# Nanobody design against a DUF2470 domain-containing protein

Target, a DUF2470 domain-containing protein from seed plants: MKWIWKLLKRSKVDPLAFLSAKLIDGINRSESRRRALVLFCFIYLNADARDAFMLSVDSKGFDVLAKVPSSRSKDGISEYVWKQFRFPFKEEARDVETFCHQLVKMEEEAVKKVSGHSGLT

Starting nanobody (numbered sequentially, not by an antibody scheme): QVQLQESGGGLVQAGGSLRLSCAASGSTFSIYAMGWYRQAPGKEREFVAGINILGSTDYADSVKGRFTISRDNAKNTVYLQMNSLKPEDTAVYYCAVGRLFGAAVGLGYSDTYDYWGQGTQVTVSS

Predicted starting complex, target first:
């Protein structure tokens, strides 16, 4: 009985699980939102992504599939690979509103860093 | 379903001012992006101004310095203060709102906005 409860708790507990498909679809169908994911890769991970899609969401963060330069290219010709990156929230997101609010905050911070010349000057 | 009600349009002399308002109703959650677009007869709809829930703004170059966007988050209402109006500003002005993030880097992209108002006419005479 207790071990079944532990298994069920691990597999079913995340409060965003049943909403994540709609959130991910809404984000991935919007070019402006995909561009924000590319900016996140650049600012928070130093990854020069050419494209990005949200893969998954939970209460503690989200995962992005991003097309980034391969470091194996020796001829100076850029080759790109798809890699998965994790973005943690600073605070746990328990519903859609809180999840969206944290993404807006991340976007605002990232835009300020680009405007502040943190990577360009 | 979010419903949008624009107001404040009308006829004004060149050099005059108008303030547009748009109230969003029927939402049970915060609206992350609010904006204004305009369309003159025979022209494509164009971005005017946008604002996100944290207060960040963006403007079309043609209105910078003359127009000011603001919002009241408690009322889910966006405003457009239009000063120094020109005949070229004559158009139907549309309110738009978006429920998801992406507003700070994409306030000028129309796919940021999920819901659109019916529009209010602004006419600037010379």

All structures and effects on binding were computed rather than measured.

Trial 1. With Y32L in CDR1 and S56R in CDR2, the nanobody was neither a better nor a poorer predicted binder. Neither it nor the starting design could be placed reliably on the target, so no contacts could be compared. The starting design remained the parent sequence.

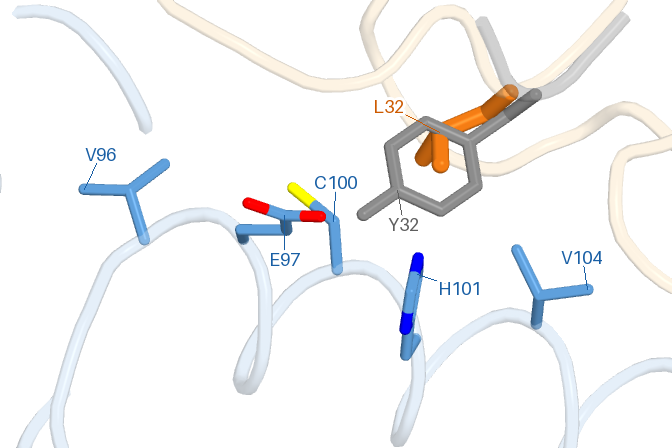
Y32L is shown with target Val96, Glu97, Cys100, His101 and Val104, with the old side chain gray, the new one orange and target residues blue. The close-ups each come from a single predicted structure, whose polar contacts are dashed; a bond that most other predictions lack is treated as absent in the text.

Trial 2. D111H in CDR3 made a poorer predicted binder and was dropped. It exchanged a carboxylate for a larger, mostly neutral ring, but the binding mode was uncertain before and after.

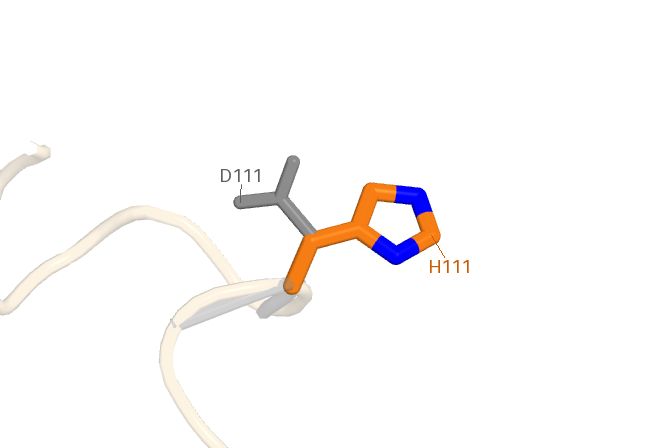
D111H is shown with the old binder laid onto the new pose.

Trial 3. The CDR1 substitution F29Y also gave a poorer predicted binder. It added only a hydroxyl to the ring, and with no dependable placement, contacts could not explain the decline.

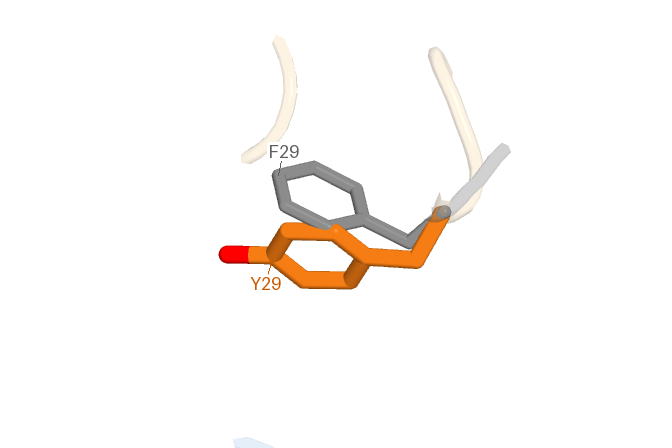
F29Y is shown with the old binder superimposed on the new pose.

Trial 4. Combining N52R in CDR2 with G102R in CDR3 produced a poorer predicted binder. Two long, positive side chains came in and a flexible glycine was lost. The interface stayed undefined, and neither substitution could be singled out.

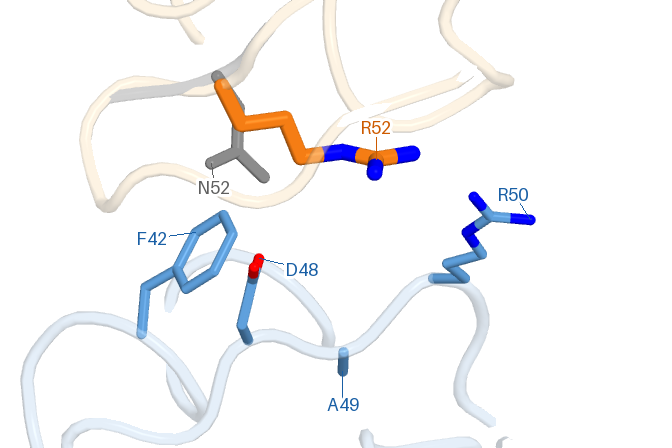
N52R is shown near target Phe42, Asp48, Ala49 and Arg50, with the old binder laid onto the new pose.

Trial 5. A103Y and D111W, both in CDR3, yielded a poorer predicted binder. The two bulky aromatic groups did not settle the nanobody at any site, and the parent sequence was still the starting design.

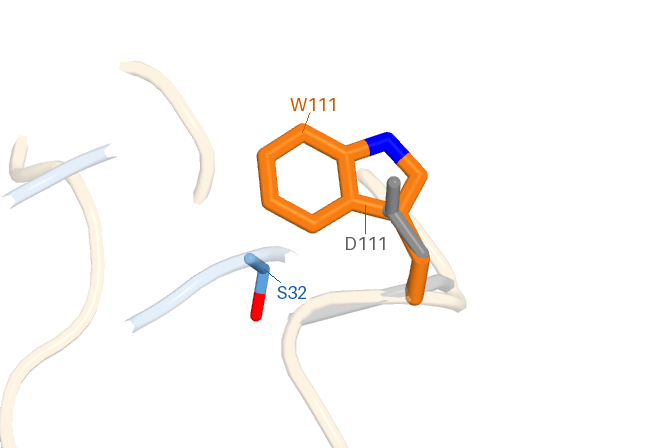
D111W is shown near target Ser32, with the old binder laid onto the new pose.

Trial 6. Pairing S56R in CDR2 with A104L in CDR3 made a better predicted binder, which became the parent sequence. A credible binding mode appeared for the first time, on a largely helical surface. Binder Leu104 lay against target Glu107, Glu108 and Val111, and its backbone hydrogen-bonded to Glu107. Leucine reaches farther than alanine and can cover both a valine and the nonpolar stems of glutamates. Binder Arg56 made no consistent contact and had brought no gain alongside Y32L in trial 1. Leu104 was therefore the likelier contributor, although it was never tested alone.

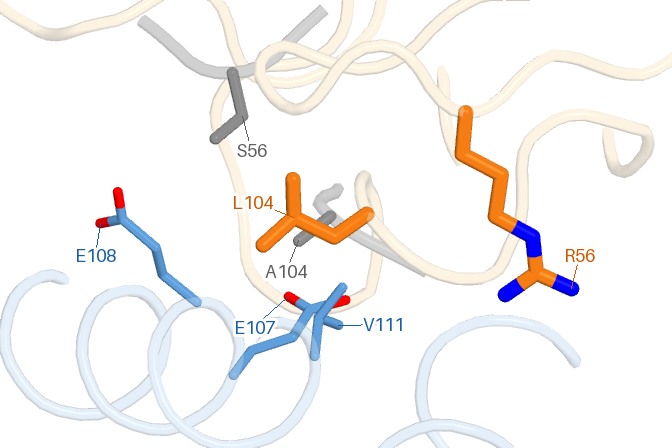
A104L and S56R are shown with target Glu107, Glu108 and Val111.

Trial 7. T112K in CDR3 turned the parent sequence into a far poorer predicted binder. Binder Thr112 had hydrogen-bonded to target Ser32, whereas the lysine variant had no reliable placement. A long, charged side chain probably could not reproduce the threonine's short-range interaction. Thr112 was retained.

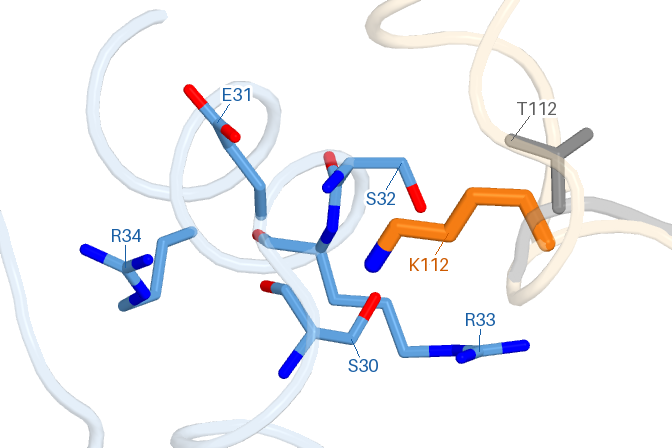
T112K is shown on the earlier design's pose, with target Ser30, Glu31, Ser32, Arg33 and Arg34.

Trial 8. The variant carrying Y32F in CDR1 and Y109L in CDR3 was a poorer predicted binder and was set aside. In the parent sequence, Tyr32 rested on target Val104, and Tyr109 on target Glu31, Ser32 and Arg35. Afterwards the binding mode was uncertain. Either the hydroxyl at position 32 or the phenol ring at 109, well suited to a polar patch, may have mattered.

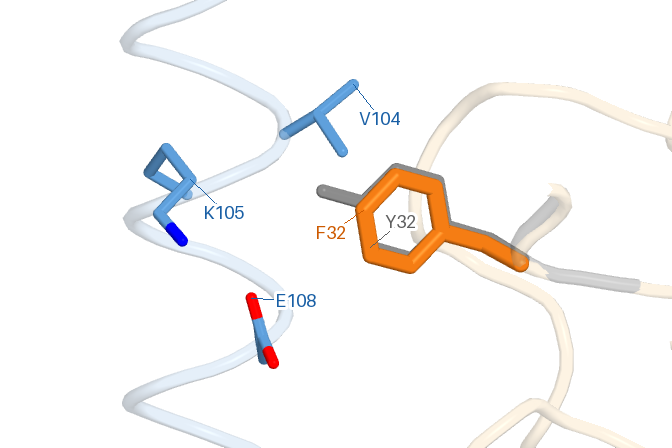
Y32F is shown on the earlier design's pose, with target Val104, Lys105 and Glu108.

Trial 9. Y32S in CDR1 together with F101Y in CDR3 gave a far poorer predicted binder, and neither was kept. Binder Phe101 had nestled among target Ile27, Arg33, Ala36, Leu37, Phe40, Leu103 and Glu107, with a backbone hydrogen bond to Arg33. The variant could no longer be placed with confidence. Burying a hydroxyl in that mostly hydrophobic pocket was plausibly costly, but the serine also removed the ring that had covered target Val104.

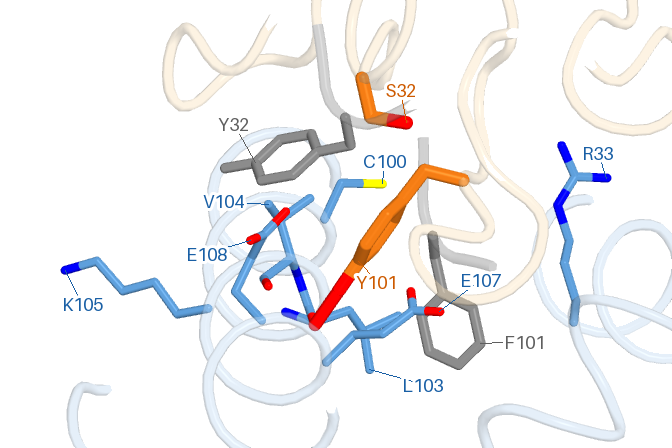
F101Y and Y32S are shown with target Arg33, Cys100, Leu103, Val104, Lys105, Glu107 and Glu108.

Trial 10. S30N in CDR1 and L107I in CDR3 resulted in a better predicted binder, and both entered the parent sequence. Neither binder position touched the target consistently before or after, so the contacts did not explain the gain.

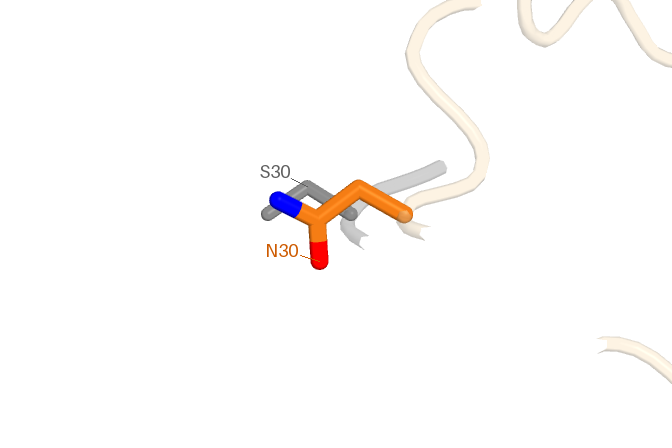
S30N is shown with no target residue close enough to draw.

Trial 11. With L54I in CDR2 and D111Y in CDR3, the nanobody was a much poorer predicted binder, and the pair was discarded. Binder Leu54 had leaned on target Glu108 and Lys112. Binder Asp111 had hydrogen-bonded to target Ser30 and Ser32 and to the backbone of Glu31 and Ser32. The variant had no dependable binding mode. A small carboxylate suits the start of a helix, where backbone amides are exposed, and tyrosine probably could not replace it, though the altered branching at position 54 may also have hurt.

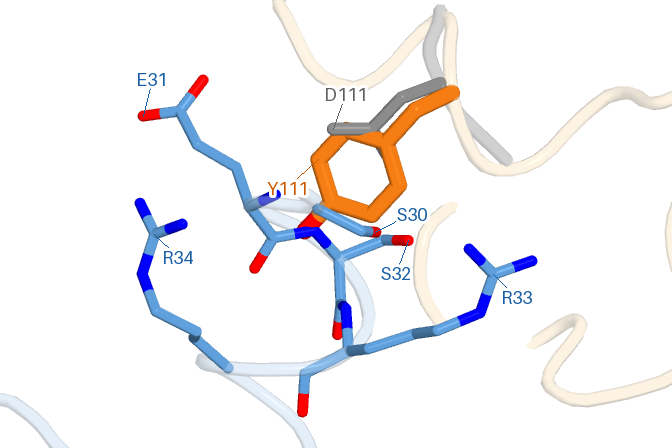
D111Y is shown on the earlier design's pose, with target Ser30, Glu31, Ser32, Arg33 and Arg34.

Trial 12. The CDR3 substitutions Y109F and D111S made a far poorer predicted binder, leaving the parent sequence unchanged. Binder Phe109 lay against target Glu31, Ser32 and Arg35 but lacked the tyrosine's hydrogen bond to Arg35. Of the aspartate's network, binder Ser111 kept only a bond to target Ser30. Binder Thr112 also lost its bond to target Ser32. The thinning of this polar network was the likely cause, although the two substitutions were not tested separately.

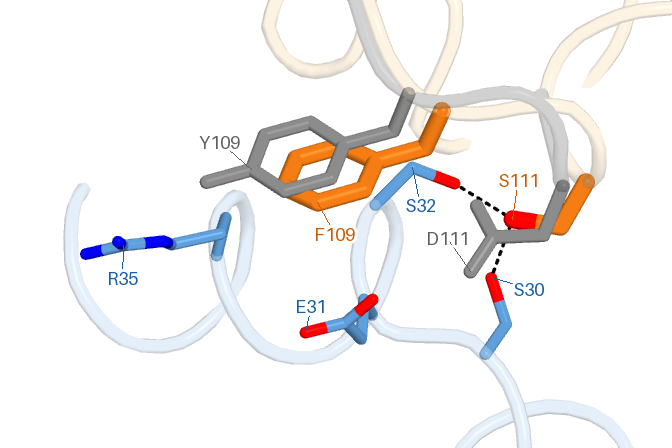
D111S and Y109F are shown with target Ser30, Glu31, Ser32 and Arg35.

Trial 13. On its own, A103V in CDR3 produced a far poorer predicted binder and was rejected. Binder Ala103 had only grazed target Glu107, yet with valine the placement became unreliable. A beta-branched side chain may have crowded or distorted the loop where its backbone met Glu107.

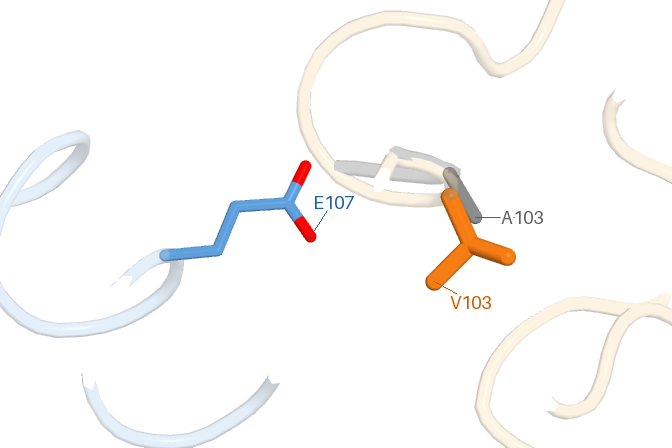
A103V is shown with target Glu107.

Trial 14. F29P in CDR1 gave a better predicted binder and was carried forward. Binder Phe29 had just brushed target Glu97, and Pro29 made no lasting contact. Proline may have favorably restricted the loop, but the contacts did not account for the gain. Binder Tyr109 lost its hydrogen bond to target Arg35, which suggested that this bond was dispensable.

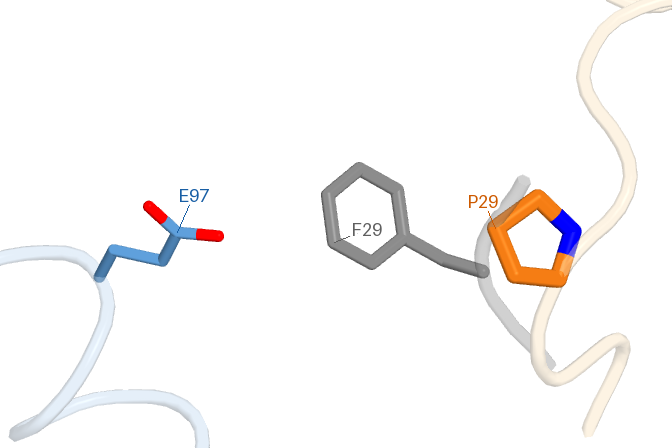
F29P is shown with target Glu97.

Trial 15. Introducing F101L and A103T into CDR3 left a much poorer predicted binder, and neither was adopted. Binder Phe101 had filled the hydrophobic pocket, while Ala103 lightly touched target Glu107. The variant had no trustworthy placement. Leucine may have underfilled the pocket, but threonine is beta-branched like the valine of trial 13 and could have sufficed to cause the loss.

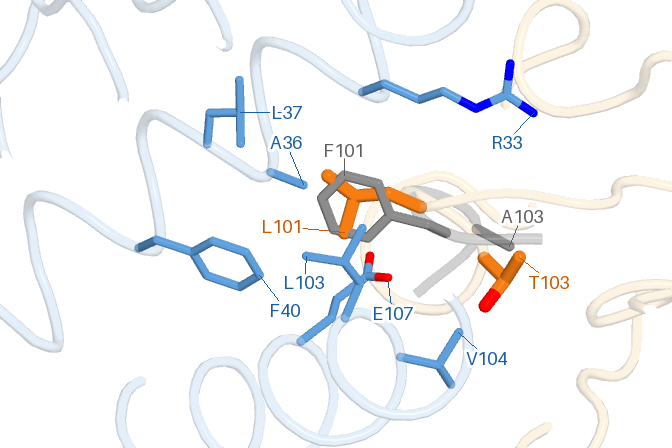
F101L and A103T are shown with target Arg33, Ala36, Leu37, Phe40, Leu103, Val104 and Glu107.

The best design came from trial 14 and carried F29P, S30N, S56R, A104L and L107I. It was a far better predicted binder than the starting nanobody, with an interface modelled at moderate confidence.

Final sequence: QVQLQESGGGLVQAGGSLRLSCAASGSTPNIYAMGWYRQAPGKEREFVAGINILGRTDYADSVKGRFTISRDNAKNTVYLQMNSLKPEDTAVYYCAVGRLFGALVGIGYSDTYDYWGQGTQVTVSS

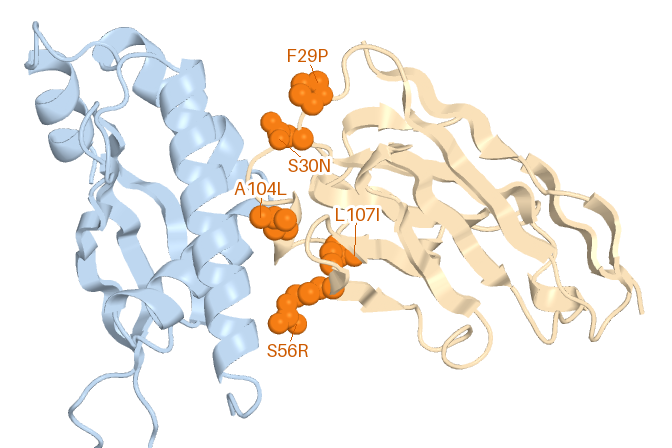
The final complex is shown with the target pale blue, the binder pale orange and the side chains that differ from the start as orange spheres.

Against this target, the predictions favored an interface carried mainly by CDR3. Binder Phe101 supplied a nonpolar aromatic ring for the pocket around target Leu37, Phe40 and Leu103. The backbones of binder Gly102, Leu104 and Val105 hydrogen-bonded to target Glu107, with a small alanine preferred at 103 and aliphatic side chains at 104 and 105 covering the helices. Binder Asp111 provided a short hydrogen-bond acceptor for target Ser30 to Ser32, and the ring of Tyr109 lay over target Glu31, Ser32 and Arg35. Outside CDR3, binder Tyr32 covered target Val104, and binder Leu54 met target Glu108, Val111 and Lys112.

The predictions disfavored valine at binder position 103 and lysine at 112. Every variant that enlarged Ala103 or replaced Phe101, Tyr109 or Asp111 was also a poorer predicted binder, although most carried a second substitution. Once the interface was established, the gains came from leaving these residues intact and changing loop positions with little or no target contact.